# Reading a VapC Toxin's Surface Through a Nanobody

Lys60 is the most distinctive residue of this site: a long, positively charged side chain on a helix, surrounded by largely greasy neighbors. Any binder that settles here must make peace with that charge while covering the hydrophobic surface around it.

The target is a VapC family toxin from an Acidobacteriota bacterium, the toxin half of a type II toxin–antitoxin system. The binder is a nanobody, numbered sequentially along the chain shown. The structures and binding effects described here are all computed, not measured in a laboratory.

Target sequence: MQETLLDTDTISLFLRSQPSVMTEAGNYLKFYQGFTFSIISRFEVLRGLKIKNAQIQIAKFERISSISRVLNLNDAIILRASDIYADLYKHGQIIGDADILIAATALENNLPIITNNEKHFNRISGLQILNWNK

Starting nanobody: EVQLVESGGGLVQAGGSLRLSCAASGSISSLDMVGWYRQAPGKQRVVVASILGDDITSYSNSVKGRFTISRDNAKNTVYLQMNSLKPEDTAVYYCWLLTPTLRSYWGQGTQVTVSS

In the starting model, the binder's Leu31 packs against target Ala59, and its backbone hydrogen-bonds to Lys60. Leu102, in CDR3, covers the greasiest ground: target Phe14, Leu29, Gly34, Phe35, Ile64 and Ile67. CDR2 works the other side, where Ser50 and Ser58 hydrogen-bond around target Ser17. Each step below changes one or two binder residues in the best design so far, called the parent.

## 1. Ser50Gln and Thr101Phe

This step changes Ser50 in CDR2 to Gln and Thr101 in CDR3 to Phe. The result is a far poorer predicted binder, so the parent stays. Ser50 had hydrogen-bonded to target Ser17, while Thr101 only grazed Gln33 and Ile67. With both changes, the model no longer places the binder clearly. Gln is much larger than Ser and may crowd this spot, but the pair cannot be separated.

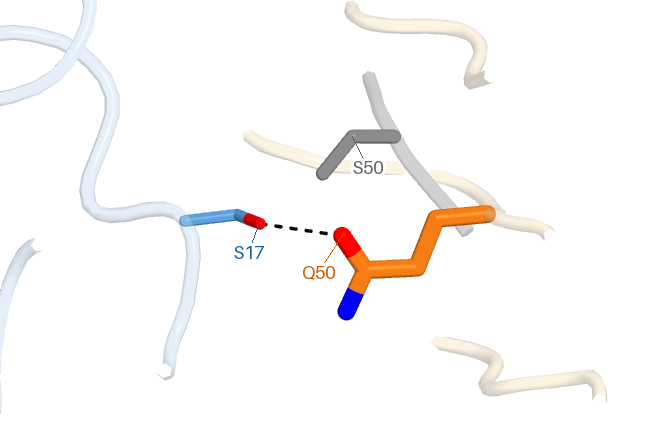
Ser50Gln near target Ser17, with the old side chain in gray, the new one in orange and the target residue in blue. Each close-up shows one of several predicted models, with close polar atoms joined by dashes; the text follows the consensus of the predictions, so the two can differ.

## 2. Met33Phe

Here Met33 in CDR1 becomes Phe, a change from a flexible greasy chain to a rigid aromatic one. Predicted binding is far weaker, and the parent is kept. Met33 had packed on target Ser17; the variant has no dependable placement. Both side chains are hydrophobic, and the contacts do not explain so large a drop.

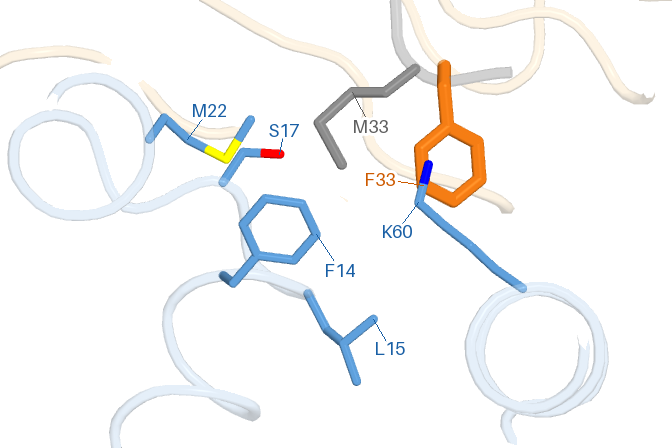
Met33Phe laid onto the earlier design's pose, with target Phe14, Leu15, Ser17, Met22 and Lys60.

## 3. Ser50His

Ser50 changes again, this time alone and to His. The variant is expected to be a far weaker binder, and the parent is unchanged. The small Ser had offered a hydrogen bond to target Ser17, and the model gives no trustworthy replacement for it. His can also hydrogen-bond, so its greater size is the likelier problem.

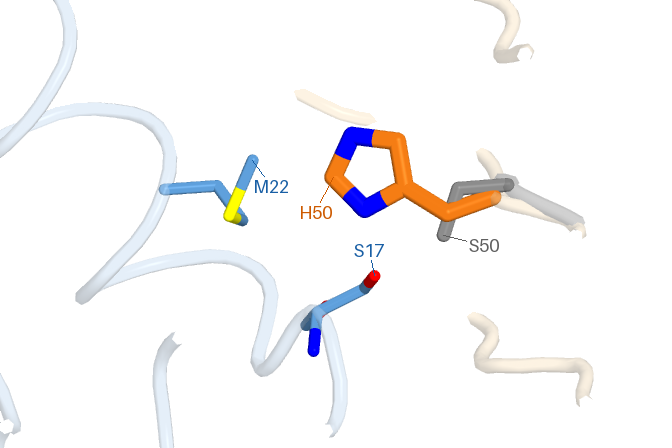
Ser50His laid onto the earlier design's pose, with target Ser17 and Met22.

## 4. Leu98His and Leu102Ile

Two CDR3 leucines change: Leu98 to His and Leu102 to Ile. Together they make a far poorer predicted binder, so the parent carries on. Leu98 had packed on target Phe14, and Leu102 on the broad greasy patch from Phe14 to Ile67. Neither new residue has a reliable position. The polar His probably suits Phe14 less well than Leu did, though the share owed to each change is unknown.

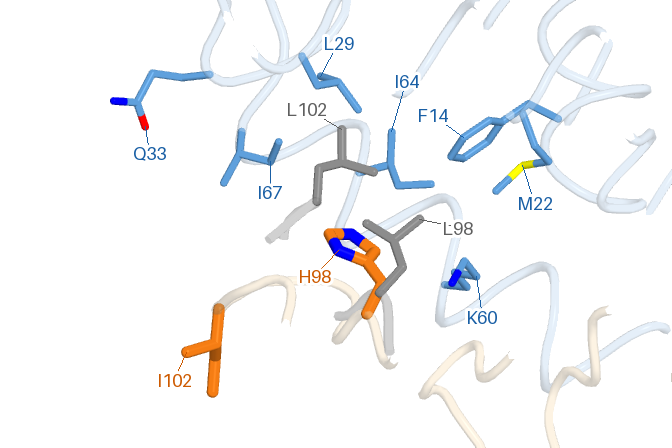
Leu98His and Leu102Ile laid onto the earlier design's pose, with target residues including Phe14, Leu29, Ile64 and Ile67.

## 5. Tyr59Arg

Tyr59, at the edge of CDR2, becomes Arg. Predicted binding is far weaker, and the parent remains. Tyr59 made only a light touch on target Pro19, yet the model loses its grip on the whole pose. Trading an aromatic ring for a charged chain beside a proline may be unfavorable, but so slight a contact cannot account for the full loss.

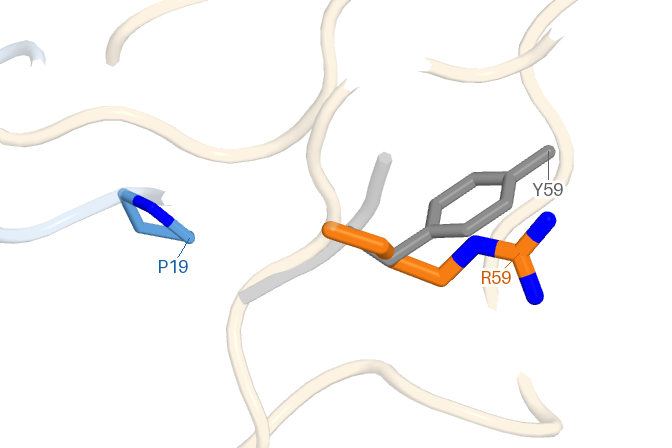
Tyr59Arg laid onto the earlier design's pose, with target Pro19.

## 6. Gly53Thr and Pro100Arg

This step pairs Gly53Thr in CDR2 with Pro100Arg in CDR3. It is expected to be a far weaker binder, and the parent holds. Gly53 had brushed target Ile56, while Pro100 packed on target Arg63. The variant's interface is not confidently resolved. Arg100 would bring a second positive charge toward Arg63, a plausible source of repulsion, though Gly53Thr may also contribute.

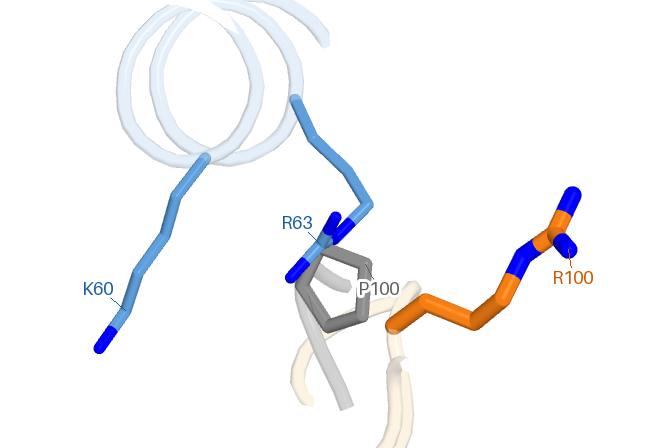
Pro100Arg, with target Lys60 and Arg63.

## 7. Ser50Gln and Leu102Arg

Ser50Gln returns, now joined by Leu102Arg. The pair is a far poorer predicted binder, and the parent is retained. At stake are Ser50's hydrogen bond to target Ser17 and Leu102's wide hydrophobic packing; neither survives in a pose the model trusts. A charged Arg is probably a bad match for a patch built from Phe14, Leu29, Phe35, Ile64 and Ile67, but Gln50 is again part of the change.

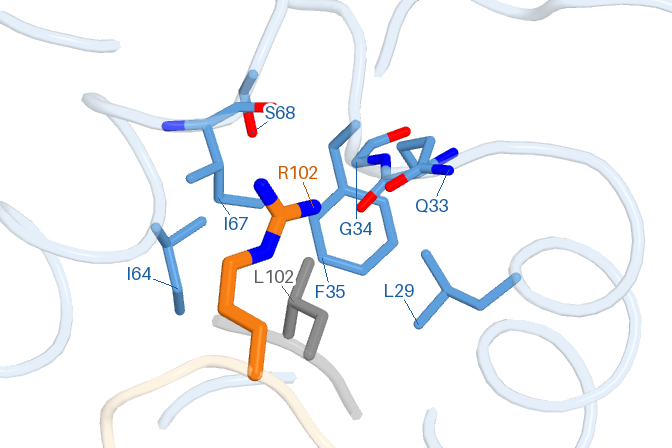
Leu102Arg laid onto the earlier design's pose, with target residues including Leu29, Phe35, Ile64 and Ile67.

## 8. Pro100Ala and Ser104Gln

Both changes fall in CDR3: Pro100 becomes Ala, and Ser104 becomes Gln. Predicted binding is far stronger, and this design becomes the new parent. Ala100 still packs on target Arg63, as Pro100 did. Ser104 had no lasting contact with the target, whereas Gln104 packs on Gly26 and its side chain hydrogen-bonds to that residue's backbone. The longer polar chain likely helps, although the two changes were made together.

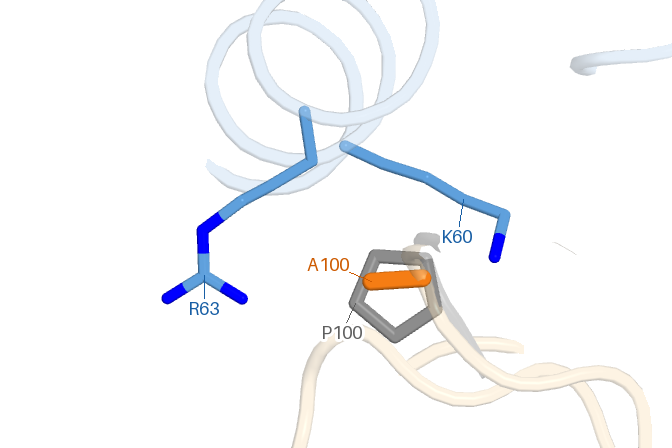
Pro100Ala, with target Lys60 and Arg63.

## 9. Ser30Asn and Gln104Asn

Ser30 in CDR1 becomes Asn, and the newly placed Gln104 is shortened to Asn. The outcome is a far poorer predicted binder, so the parent is not replaced. Residue 30 lightly touches target Ile56 before and after. At 104 the hydrogen bond to Gly26 disappears, leaving faint contact with Gly26 and Leu29. Asn carries the same amide as Gln on a shorter chain, so lost reach is a reasonable inference.

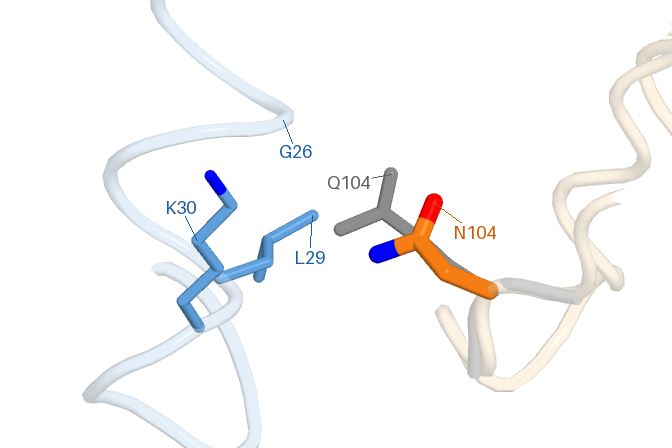
Gln104Asn, with target Gly26, Leu29 and Lys30.

## 10. Met33Asn and Leu102Phe

Met33 becomes Asn and Leu102 becomes Phe. The variant is expected to be a far weaker binder, and the parent stands. In this parent, Met33 packs on target Met22 and Lys60, while Leu102 still fills its greasy patch. The model cannot settle the altered interface. Polar Asn gives up hydrophobic character at 33, and Phe is bulkier than Leu at 102; either could matter.

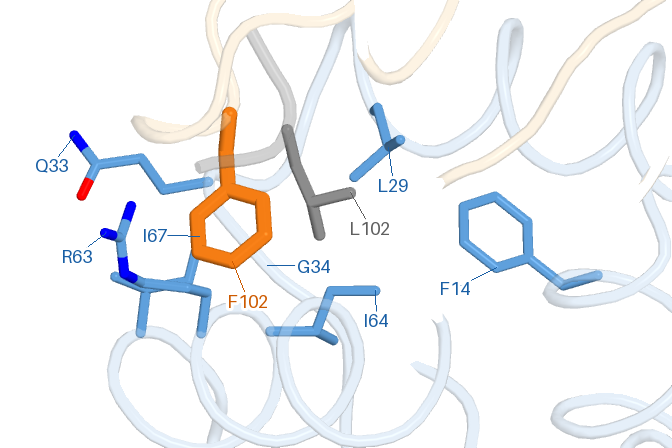
Leu102Phe laid onto the earlier design's pose, with target residues including Phe14, Leu29, Ile64 and Ile67.

## 11. Leu31Arg and Tyr59Phe

Leu31 in CDR1 becomes Arg, while Tyr59 loses its hydroxyl to become Phe. Predicted binding is far weaker, and the parent is kept. Leu31 had packed on target Ala59 and Lys60, with its backbone hydrogen-bonded to Lys60; Tyr59 only skimmed Pro19. Neither new contact is modelled with certainty. Placing Arg beside Lys60 sets like charges together, a likely penalty, but Tyr59Phe cannot be excluded.

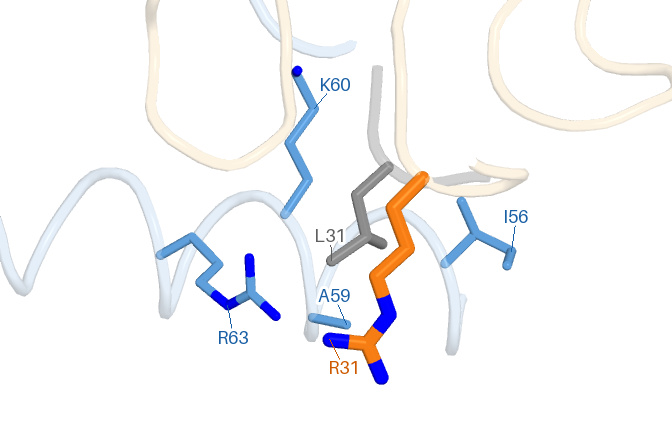
Leu31Arg laid onto the earlier design's pose, with target Ile56, Ala59, Lys60 and Arg63.

## 12. Ser50Trp and Leu52Val

In CDR2, Ser50 becomes Trp and Leu52 becomes Val. This is a far poorer predicted binder, and the parent does not change. Ser50 had hydrogen-bonded to target Ser17, and Leu52 had packed on Ile56 and Lys60. Those interactions have no secure counterpart in the variant. Trp is far larger than Ser and may not fit, while the smaller Val could also cover less surface.

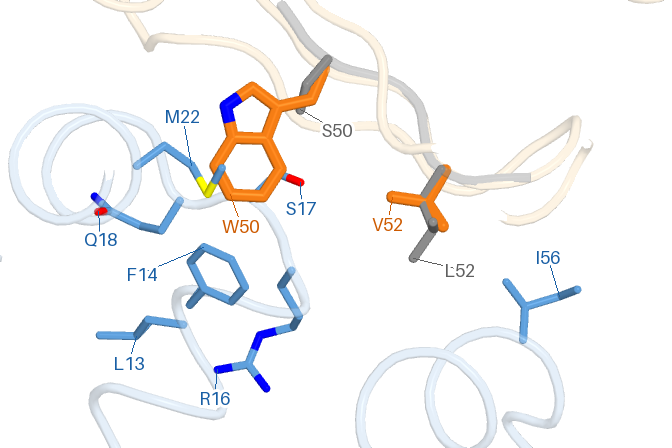
Ser50Trp and Leu52Val laid onto the earlier design's pose, with target residues including Phe14, Ser17, Met22 and Ile56.

## 13. Met33Phe and Thr99Ser

Met33Phe is tried again, now in the current parent and alongside Thr99Ser in CDR3. The pair is a better predicted binder and becomes the new parent. Met33 had packed on target Met22 and Lys60; Phe33 packs on those plus Phe14, Leu15 and Ser17. Thr99 had just touched Lys60, whereas the backbone of Ser99 hydrogen-bonds to it. Phe33's broader hydrophobic contact fits the gain, but the credit is shared and depends on the surrounding design.

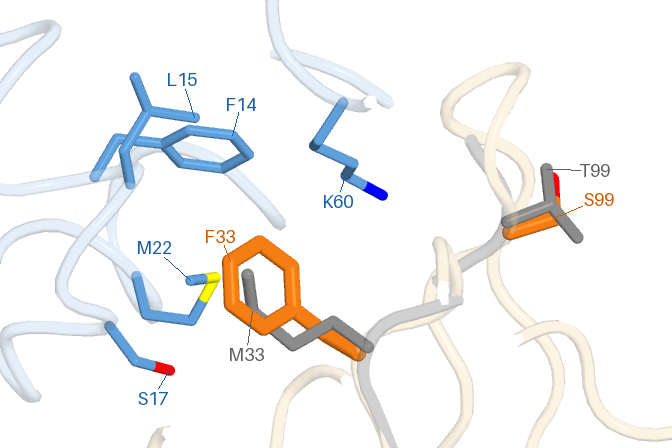
Met33Phe and Thr99Ser, with target Phe14, Leu15, Ser17, Met22 and Lys60.

## 14. Phe33Val and Ala100Trp

Phe33 shrinks to Val as Ala100 grows to Trp. Predicted binding is weaker, and the parent is preserved. Phe33's packing fades to light touches on target Ser17, Met22 and Lys60. Trp100 does pack on Arg63, but the hydrogen bonds from Ser50 to Ser17 and from Ser99's backbone to Lys60 vanish, along with packing between the binder's Ile56 and the target's Ile56. Val's smaller surface probably explains the thinner contact at 33.

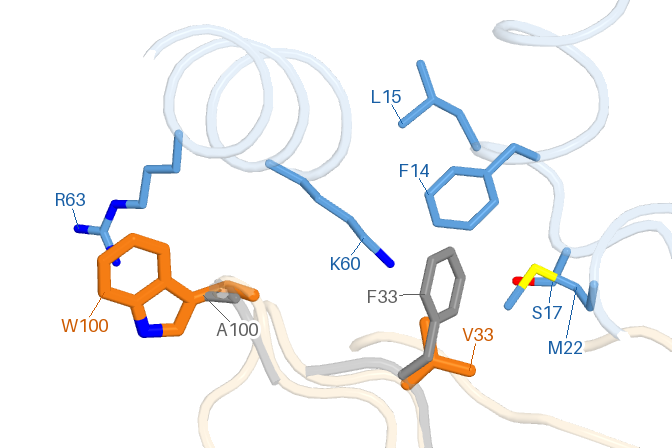
Phe33Val and Ala100Trp, with target residues including Phe14, Met22, Lys60 and Arg63.

## 15. Leu31Asn and Ser99Thr

Leu31 becomes Asn, and Ser99 goes back to Thr. The result is expected to be a far weaker binder, so the parent stays in place. Leu31 had packed on target Ala59 and Lys60, and the backbones of both Leu31 and Ser99 had hydrogen-bonded to Lys60. The model offers no firm view of either replacement. Asn is less hydrophobic than Leu, which may weaken the packing, but the two effects remain tangled.

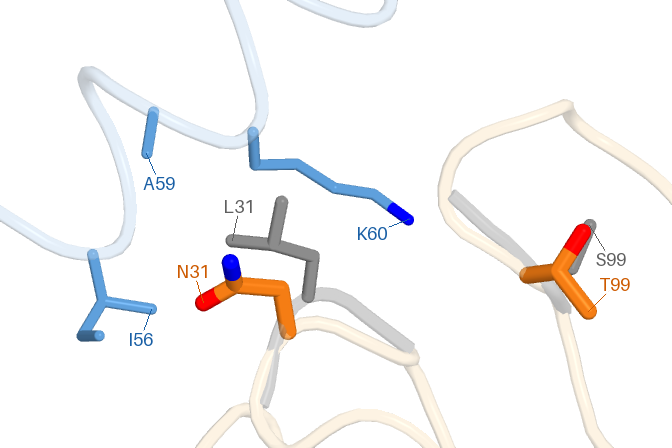
Leu31Asn and Ser99Thr laid onto the earlier design's pose, with target Ile56, Ala59 and Lys60.

## 16. Ser58Gly

Ser58 in CDR2 becomes Gly, removing its side chain. This is a better predicted binder and the new parent. Ser58 had packed on target Ser17 and hydrogen-bonded to its backbone; Gly58 merely touches Ser17 and Pro19. Elsewhere, Val46 now packs on Thr23, and the binder's Ile56 packs on Arg16 while its backbone hydrogen-bonds to Ser17. Ser50's former bond to Ser17 gives way to one with that residue's backbone. The smaller Gly may let the loop settle closer, an inference from these gains.

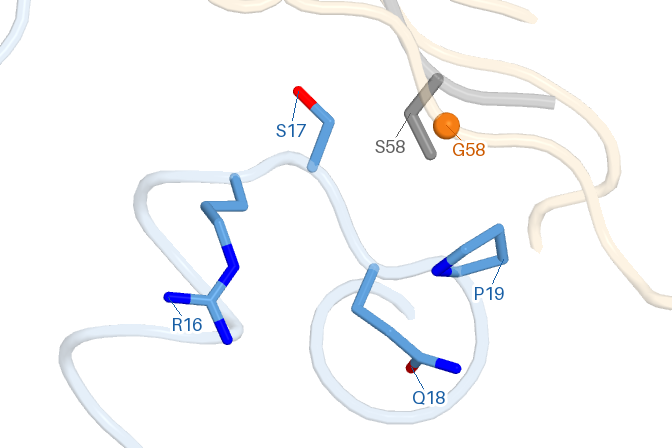
Ser58Gly, with target Arg16, Ser17, Gln18 and Pro19.

## 17. Asp32Glu and Tyr59Glu

Asp32 in CDR1 lengthens to Glu, and Tyr59 becomes Glu as well. Predicted binding is far weaker, and the parent is retained. Asp32 had lightly touched target Lys60 and Tyr59 had lightly touched Pro19; both touches disappear, even as Ser50 regains its earlier bond to Ser17. Such small losses do not explain the size of the drop.

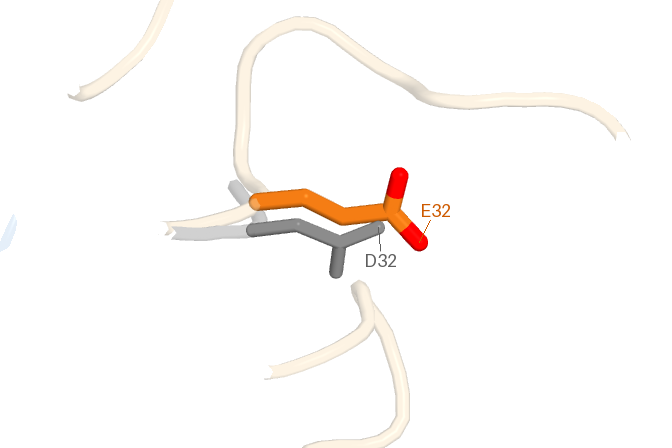
Asp32Glu, with the old binder laid onto the new pose and no target residue close enough to be drawn.

## The best design

The overall best is the parent from step 16. It differs from the start by Met33Phe, Ser58Gly, Thr99Ser, Pro100Ala and Ser104Gln, and is a far better predicted binder than the starting nanobody.

Final nanobody: EVQLVESGGGLVQAGGSLRLSCAASGSISSLDFVGWYRQAPGKQRVVVASILGDDITGYSNSVKGRFTISRDNAKNTVYLQMNSLKPEDTAVYYCWLLSATLRQYWGQGTQVTVSS

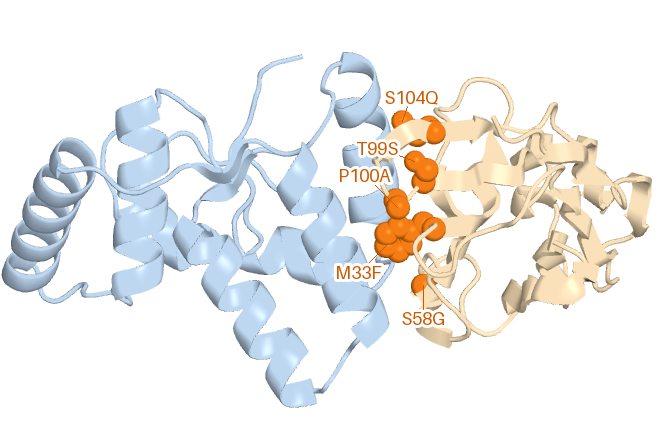
The whole final complex, with the target in pale blue, the binder in pale orange and the side chains that differ from the start as orange spheres.

## What this target wants from a binder

The predictions favor a greasy core. Leu102 sits over target Leu29, Phe35, Ile64 and Ile67, and Ile, Arg and Phe there all came with far weaker predicted binding, though always beside another change. Leu98, on Phe14 and Leu29, also looks best left hydrophobic. At 33, a broad aromatic such as Phe is favored in the later design, but the same change failed in the starting one, so context matters.

Around Lys60, the predictions favor keeping Leu31, whose backbone bonds to that lysine, and avoiding added positive charge. Ser99 is favored over Thr, though only in paired changes. At 100, small Ala appears in the best design, while Arg near Arg63 and bulky Trp accompany poorer predictions.

Near Ser17, position 50 favors a small Ser: Gln, His and Trp all fared far worse, with His tested alone. Position 58 favors Gly, even at the cost of a hydrogen bond. Tyr59 is best kept, since Arg alone was far worse, and Phe and Glu were too in paired changes. At 104, Gln is favored for its reach to Gly26's backbone, with Asn apparently too short.

The broader lesson is to match greasy side chains to the hydrophobic patch, keep residues small where larger ones have failed, and judge a change by the whole interface as well as by its own contacts.